# How Side Chains Shape a Nanobody Interface on an RNase III Domain

## The target and the starting pose

The target is an RNase III domain-containing protein from Aspergillus; enzymes of the RNase III family cut double-stranded RNA. The binder is a nanobody, a single antibody domain that reaches its target mainly through three loops, CDR1 to CDR3. Both chains are numbered sequentially from their first residue.

Target sequence: MTAHDNPAQYVENYIGYTFKDHAILEEAVNQFNNRRLGFLGDKIVGLLLLDAWYRTNDTCEHGSNTLQHYGSNREMANEARMAKFDQFIEPDRIFHRPWSRQYTHDLATEVEAIVGAVWVDSGRNWEVTGNCYARIRDHLAT

Starting binder sequence: QVQLQESGGGLVQAGGSLRLSCAASGSISGFAGMGWYRQAPGKQREFVAISVFLITSYAGSVKGRFTISRDNAKNTVYLQMNSLEPEDTAVYYCNVRQGKKKYWGQGTQVTVSA

Co-folded model of the target and the binder:
Amino acid sequence: MTAHDNPAQYVENYIGYTFKDHAILEEAVNQFNNRRLGFLGDKIVGLLLLDAWYRTNDTCEHGSNTLQHYGSNREMANEARMAKFDQFIEPDRIFHRPWSRQYTHDLATEVEAIVGAVWVDSGRNWEVTGNCYARIRDHLAT
Amino acid sequence: QVQLQESGGGLVQAGGSLRLSCAASGSISGFAGMGWYRQAPGKQREFVAISVFLITSYAGSVKGRFTISRDNAKNTVYLQMNSLEPEDTAVYYCNVRQGKKKYWGQGTQVTVSA
């Protein structure tokens, strides 16, 4: 299944979550309307990363490095490409080019917005949201 | 209920390598912690390595020699042990932590001869 055939179902299958309010998923994948969800999702991703790090009992330096690496726009854009979420972003339009800083930012924002959307739609369910993010990072299909 | 099956232990000479595997029979979240502990004769069980999500951490004594990895599709965690020393001789236990629940394997013996 490609994102073009059924974008909502494609994302839901990829992250292992069925949205109750489909409109929030449509917002999350709309590069021109997803900034608020992305802003929320950025902090949720950061907290998920720190929560995972905290459970390793490692140093704060390790935690800081973890946030820097996995929370970066570069890394999240790579995740979006592996998930084929870049199909929702239109590169080489008037204002975007492949490999540009803005294109990378838009891809990262989409990952963050999807995570934010799950958080809102699930009623702030930590375990559900964490699992969805884990699947995006692990690139697992089920 | 999660059941853990460890494998890959054995006897090896110093400087050698072993790869331990631990397969979980139940559903394991990618957010769950999966790791390895070990217990040498007459000593307390000590931490070896853990993988939580994509984040890994190691005990100082094994850092650089041991590598933890996991295959979430197979619910399996691995411990690649290189440059083994006699001091690494122990029973190695797989551990899974998911929410408030903790699961332990029965252990696999690793013996490193001088």

Every structure here is a computer prediction, and every outcome is a score computed at the modelled interface, not a measurement.

The nanobody sits on a helical surface of the target. CDR2 supplies most of the contacts: binder Val52, Phe53 and Ile55 cover a greasy patch that includes target Leu49, Ala52 and Trp53. Binder Ser57 hydrogen-bonds to target Asp58 at one edge, and framework Asn72 does the same with target Asp138 at another. In CDR1, Phe31 rests on target Leu48, and its backbone hydrogen-bonds to target Arg55. This design is the first reference.

## CDR1 and its neighbors

The first variant carries three mutations: Phe31 to Val, Ile50 to Val and Val52 to Ser. In the reference, Phe31 covers target Leu48, Ile50 touches target Thr56, and Val52 lies against target Ala52, Arg55 and Thr56. Introducing the three together into the binder decreases its predicted affinity for the target. The model no longer settles on a reliable placement, so there are no new contacts to read. A likely reason is lost greasy surface, since every replacement is smaller and serine is also polar. The reference stays as it was.

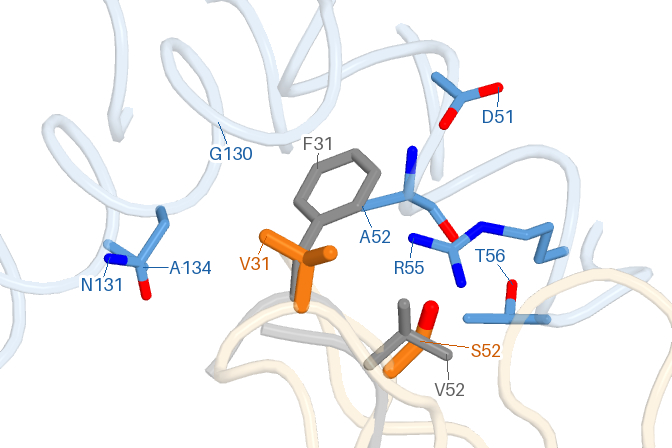
Phe31 to Val and Val52 to Ser, laid onto the earlier design's pose, with the old side chains in gray, the new ones in orange and target residues including Ala52, Arg55 and Thr56 in blue. Dashes in these pictures mark polar contacts in a single prediction; the description keeps to bonds found in a majority of the models.

The next variant changes Gly30 to Trp. Gly30 is in CDR1 and has no side chain to offer, and it makes no steady contact with the target. Judged against the reference, Gly30 to Trp confers much improved predicted binding. Trp30 now lies against target Ala134 and Asp138, and binder Phe53 picks up target Gly130, while Asn72 loses its hydrogen bond to Asp138. The large aromatic ring probably pays for that loss by covering surface that glycine left bare. Trp30 is carried forward in the new reference.

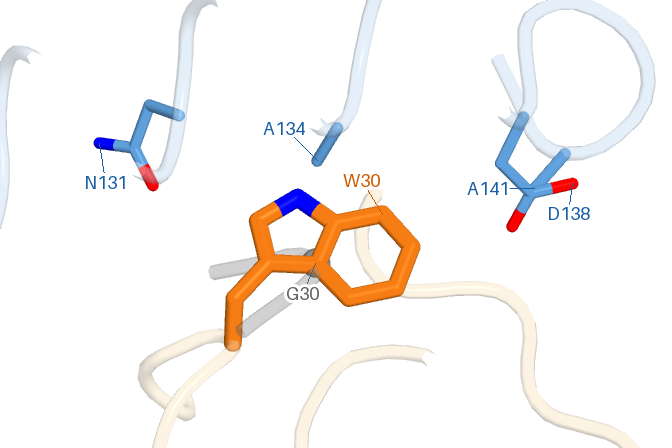
Gly30 to Trp, with target Asn131, Ala134, Asp138 and Ala141 drawn.

Now Phe31 to Ile, Ser57 to Asn and Arg97 to Trp come together. In the new reference, Phe31 reaches target Leu48, Trp126, Glu127 and Gly130; Ser57 packs against Thr56 and Asp58 and hydrogen-bonds to Asp58; Arg97, in CDR3, has no steady contact. With all three logged, predicted affinity for the target is maintained. Ile31 keeps only Trp126 and Gly130 beneath its side chain, but Asn57 hydrogen-bonds to the backbone of target Thr56 and Trp97 packs on target Arg55. The new contacts may offset the smaller residue at 31. The reference does not change.

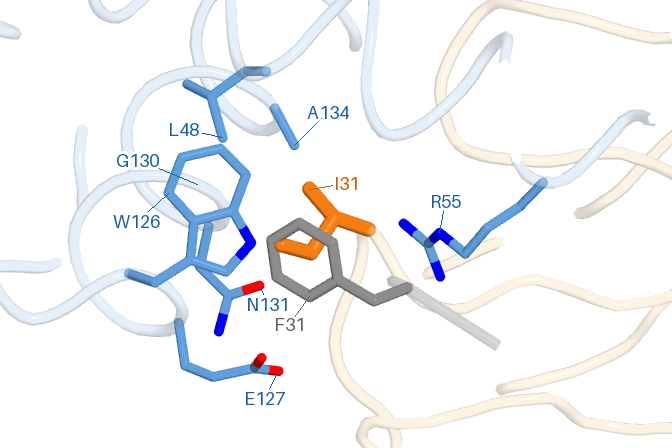
Phe31 to Ile, with target residues including Leu48, Arg55, Trp126 and Gly130 drawn.

The following variant combines Ser29 to Asn, Ile50 to Thr and Thr56 to Glu. Ser29 only grazes target Glu127, Ile50 packs on target Thr56, and the backbone of binder Thr56 hydrogen-bonds to target His62. Within the binding region of the binder, this set is predicted to disfavor binding to the target. Yet Thr50 still touches target Thr56, and the backbone bond to His62 survives; Asn29 merely loses a faint contact. The contacts do not explain the result, and the reference is kept.

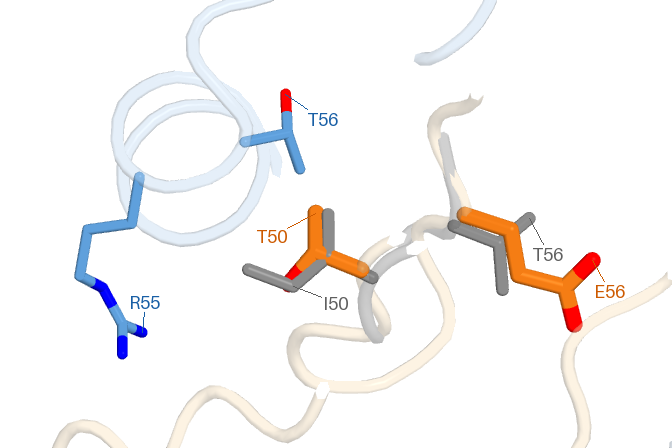
Ile50 to Thr and Thr56 to Glu, with target Arg55 and Thr56 drawn.

## Where CDR1 meets CDR2

Here Phe31 to Ile joins Ile50 to Thr and Val52 to Ala. The old residues form a continuous greasy stretch: Phe31 over target Leu48 and Trp126, Ile50 on Thr56, Val52 on Ala52, Arg55 and Thr56. Introducing these mutations into the binder sharply decreases its predicted affinity for the target. No dependable pose remains. Trimming three neighboring hydrophobic residues at once probably removes too much buried surface, though the share of each is unknown. The reference stands.

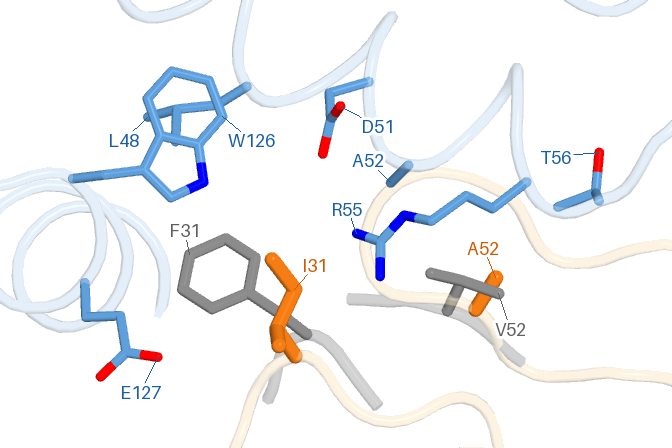
Phe31 to Ile and Val52 to Ala, laid onto the earlier design's pose, with target residues including Leu48, Ala52, Arg55 and Trp126 drawn.

Gly33 to Ala is a single mutation in CDR1, at a residue with no steady contact with the target. Judged against the reference, it confers essentially no change in predicted binding. Ala33 makes no steady contact either, and one added methyl group away from the target would be expected to matter little. The reference keeps Gly33.

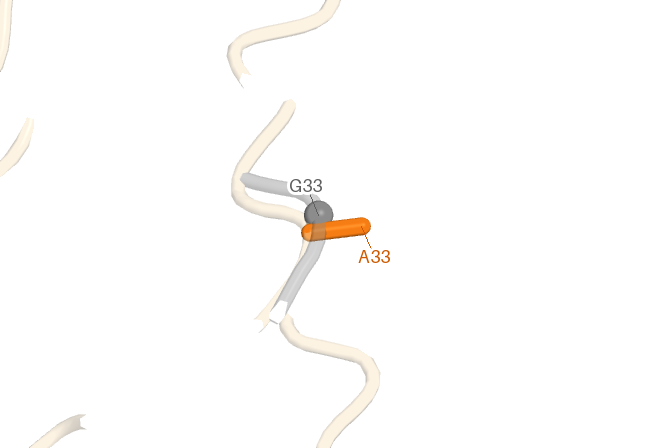
Gly33 to Ala, with no target residue close enough to be drawn.

Phe31 to Ile now appears alone. Phe31 packs on target Leu48, Trp126, Glu127 and Gly130, and its backbone bonds to Arg55. With this mutation logged, predicted affinity for the target worsens greatly. Only the backbone bond to Arg55 remains at position 31, probably because isoleucine is smaller and lacks the aromatic ring. The same change was roughly neutral alongside Asn57 and Trp97, which suggests that one or both of them can compensate. Phe31 stays in the reference.

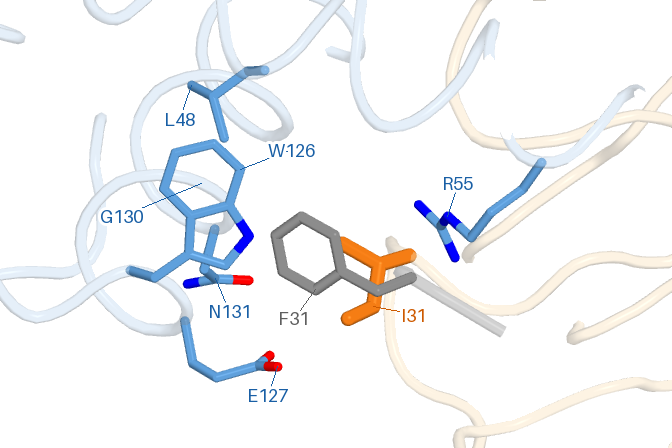
Phe31 to Ile on its own, with target residues including Leu48, Trp126, Glu127 and Gly130 drawn.

Another trio follows: Ser29 to Ile, Leu54 to Lys and Ser57 to Asn. Ser29 grazes target Glu127, Leu54 packs on target Tyr133 and Arg137, and Ser57 contacts Thr56 and Asp58. Within the binding region of the binder, the set has a roughly neutral predicted influence on binding to the target. Ile29 packs on Glu127, and Asn57 hydrogen-bonds to the backbone of Thr56, but Lys54 has only faint contact with Tyr70 and Asp138, and binder Ile55 loses two contacts. Gains and losses may simply cancel. None of the three is carried forward.

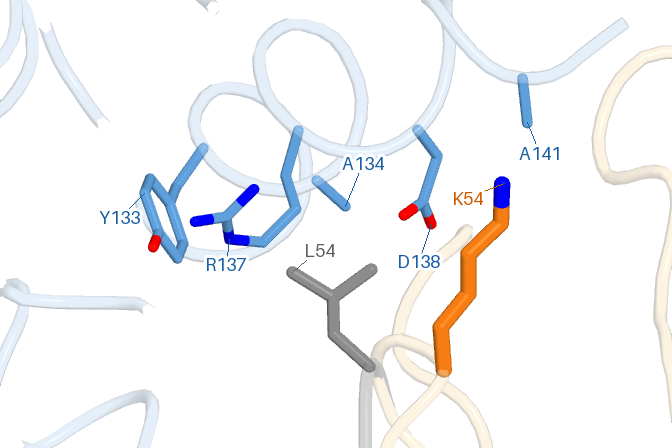
Leu54 to Lys, with target residues including Tyr133, Arg137 and Asp138 drawn.

## The heart of CDR2

The next mutations are Ile50 to Leu, Leu54 to Ala and Ile55 to Pro. Ile50 touches target Thr56, Leu54 packs on Tyr133 and Arg137, and Ile55 fills a space among target Ala52, Trp53, Thr56 and Thr66. Introducing them into the binder greatly decreases its predicted affinity for the target. The modelled placement becomes unreliable. Proline's rigid backbone may disturb the loop, but the variant cannot separate that from the other two changes. The reference is unchanged.

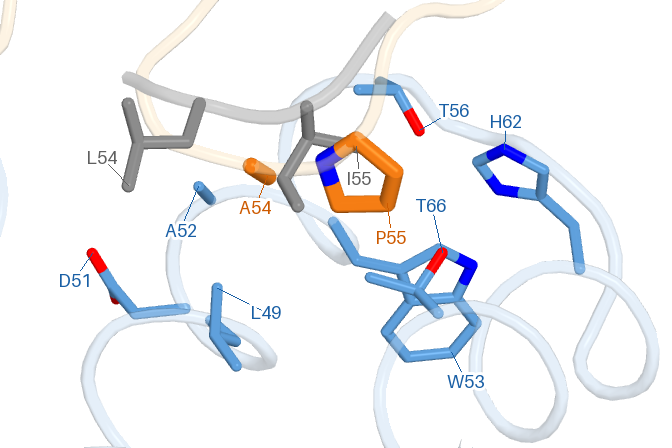
Ile55 to Pro and Leu54 to Ala, laid onto the earlier design's pose, with target residues including Ala52, Trp53, Thr56 and Thr66 drawn.

Phe31 to Trp, Val52 to Trp and Phe53 to Ser come next. Phe31 and Val52 hold the contacts already described, while Phe53 covers target Leu48, Ala52, Gly130, Tyr133 and Ala134. Judged against the reference, the trio confers severely diminished predicted binding to the target. No trustworthy pose emerges. The small, polar serine is poorly suited to Phe53's greasy surroundings, although either bulky tryptophan could also be to blame. The reference holds.

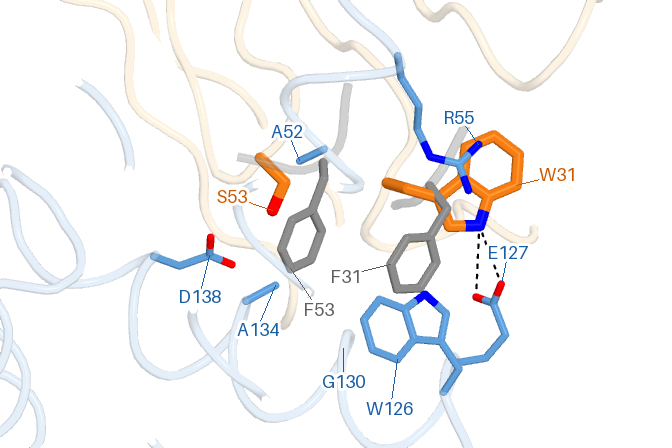
Phe31 to Trp and Phe53 to Ser, with target residues including Ala52, Trp126, Gly130 and Ala134 drawn.

A gentler-looking pair is Val52 to Leu with Ile55 to Val. Val52 lies on target Ala52, Arg55 and Thr56; Ile55 lies on Ala52, Trp53, Thr56 and Thr66. With both logged, predicted affinity for the target worsens greatly, and the pose is again lost. All the side chains involved are hydrophobic, so size and shape are likelier culprits than polarity. Val52 and Ile55 remain.

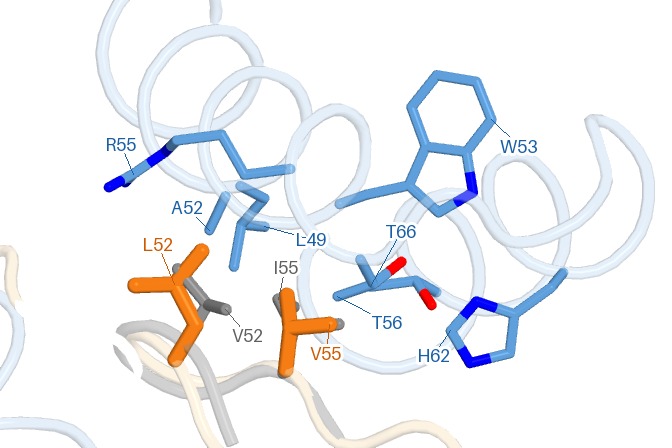
Ile55 to Val and Val52 to Leu, laid onto the earlier design's pose, with target residues including Ala52, Trp53, Arg55 and Thr56 drawn.

Phe31 to Leu, Val52 to Ile and Thr56 to Val change the same region. Phe31 reaches Leu48, Trp126, Glu127 and Gly130; Val52 has its usual three partners; binder Thr56 offers its backbone to target His62. Within the binding region of the binder, this combination is predicted to strongly disfavor binding to the target. Most contacts persist: Leu31 misses only Leu48, Ile52 keeps all three partners, and the bond to His62 remains. The contacts alone do not account for so large a loss. The reference is retained.

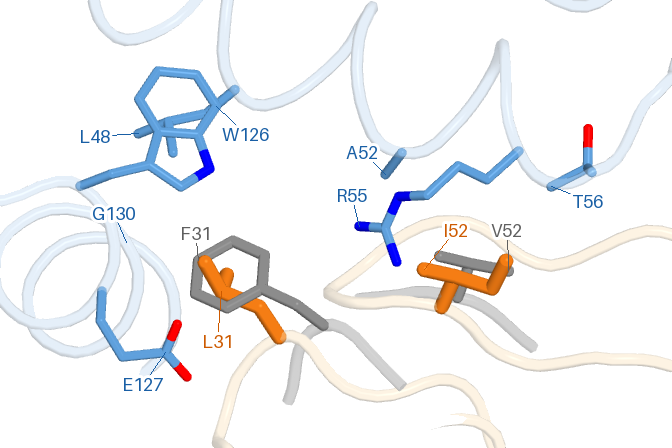
Phe31 to Leu and Val52 to Ile, with target residues including Leu48, Ala52, Arg55 and Trp126 drawn.

This variant combines Trp30 to Tyr, Ala32 to Pro and Thr56 to Arg. Trp30 packs on target Ala134 and Asp138, Ala32 has no steady contact, and binder Thr56 has its backbone bond to His62. Introducing the trio into the binder greatly decreases its predicted affinity for the target. The model finds no firm placement. Proline may stiffen CDR1 unfavorably, but the other changes are equally open to suspicion. Trp30 stays.

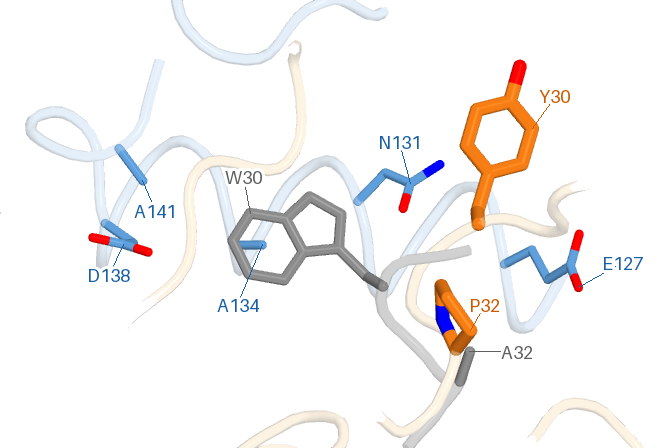
Trp30 to Tyr and Ala32 to Pro, laid onto the earlier design's pose, with target residues including Asn131, Ala134 and Asp138 drawn.

Ile50 to Glu, Val52 to Met and Leu54 to Tyr are tested together. Ile50 touches target Thr56, Val52 packs on Ala52, Arg55 and Thr56, and Leu54 on Tyr133 and Arg137. Judged against the reference, they confer severely diminished predicted binding to the target, with no reliable pose. A charged glutamate replacing a greasy isoleucine is one plausible cause, but it is not isolated. The reference carries on.

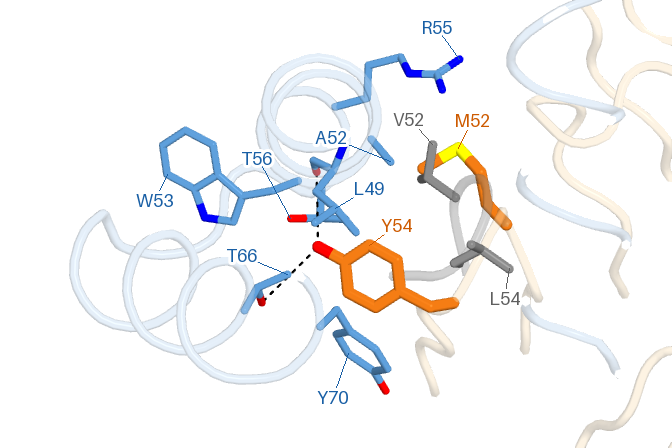
Leu54 to Tyr and Val52 to Met, with target residues including Ala52, Arg55, Thr56 and Tyr70 drawn.

## CDR2 and CDR3 together

Phe31 to Ile and Arg97 to Trp return, now with Phe53 to Leu. Phe31 and Phe53 share target Leu48 and Gly130, Phe53 also covers Ala52, Tyr133 and Ala134, and Arg97 has no steady contact. With the three logged, predicted affinity for the target improves. Leu53 packs on Leu48, Leu49, Ala52, Tyr133 and Ala134, and its backbone hydrogen-bonds to Arg137. Trp97 packs on Arg55, and Ser29 hydrogen-bonds to Glu127 and Asn131. Leucine probably works at 53 because it remains hydrophobic, but the credit belongs to the set. Ile31, Leu53 and Trp97 join Trp30 in the new reference.

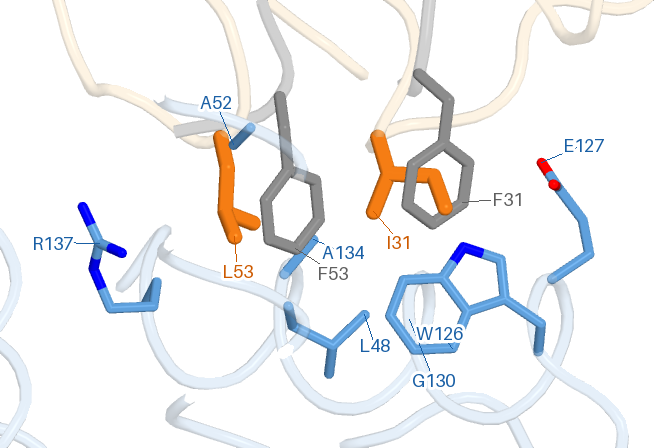
Phe53 to Leu and Phe31 to Ile, with target residues including Leu48, Ala52, Glu127 and Arg137 drawn.

Leu54 to Gln comes with Ser57 to Asn. In this reference, Leu54 packs on target Arg137 and Asp138, while Ser57 packs on Thr56 and Asp58 and hydrogen-bonds to Asp58. Within the binding region of the binder, the pair is predicted to favor binding to the target. The Gln54 side chain hydrogen-bonds to Asp138 and to the backbone of Arg137; that of Asn57 hydrogen-bonds to the backbone of Thr56. Polar side chains plausibly suit this polar rim better, even though binder Thr56 loses its bond to His62. Both mutations are carried forward.

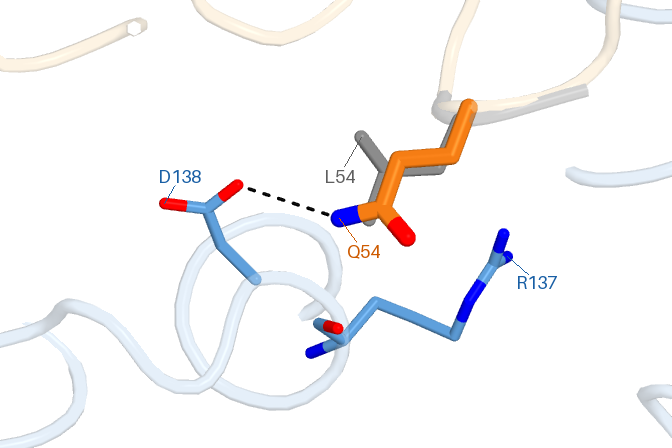
Leu54 to Gln, with target Arg137 and Asp138 drawn.

Finally, Trp97 to Leu tests CDR3 alone. Trp97 packs on target Arg55. Introducing this mutation into the binder leaves its predicted affinity for the target about unchanged. Leu97 makes no steady contact, so the tryptophan's packing probably contributes little in this context. The reference keeps Trp97.

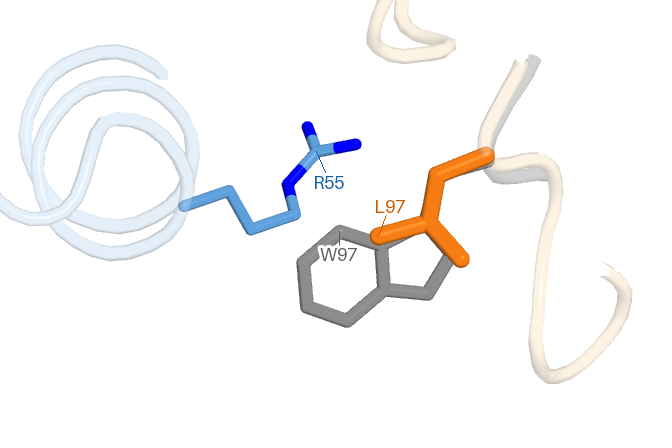
Trp97 to Leu, with target Arg55 drawn.

## The best design

The best design is therefore the last reference, with Trp30, Ile31, Leu53, Gln54, Asn57 and Trp97. It is predicted to bind far better than the starting design, through a confidently modelled interface.

Final binder sequence: QVQLQESGGGLVQAGGSLRLSCAASGSISWIAGMGWYRQAPGKQREFVAISVLQITNYAGSVKGRFTISRDNAKNTVYLQMNSLEPEDTAVYYCNVWQGKKKYWGQGTQVTVSA

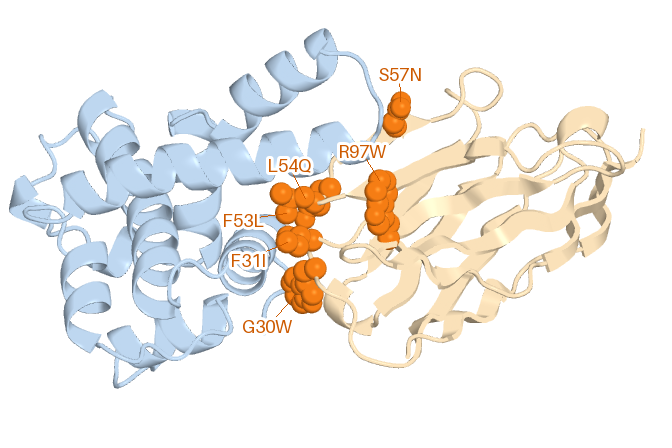
The whole final complex, with the target in pale blue, the binder in pale orange and the side chains that differ from the start shown as orange spheres.

## What this target wants from a binder

The predictions favor a large aromatic residue at position 30, against target Ala134 and Asp138. This is the clearest lesson, because Gly30 to Trp was tested alone.

At the center of CDR2, they favor keeping Ile50, Val52 and Ile55. Every variant that changed any of these lost predicted affinity, even when the replacement was hydrophobic, though always in combination with other mutations. Position 53 appears to want a sizable hydrophobic side chain: phenylalanine and leucine both serve, while serine appeared only in a losing set.

Position 31 depends on its surroundings. Isoleucine alone was costly beside Phe53 and Arg97, yet it belongs to the best design.

At the rim, polar side chains that can hydrogen-bond look useful: glutamine at 54, near target Arg137 and Asp138, and asparagine at 57, near the backbone of target Thr56. They improved the design as a pair, so neither can claim the gain. Changes at binder Thr56 appeared only in losing combinations, which makes it a position to alter cautiously. Position 33 tolerates alanine, and position 97 accepts tryptophan or leucine about equally.

What to avoid, on these predictions, is disturbing several central CDR2 residues at once, or placing proline, charge or small polar groups there. Those warnings come from combined mutations, so single changes would be the best way to sharpen them.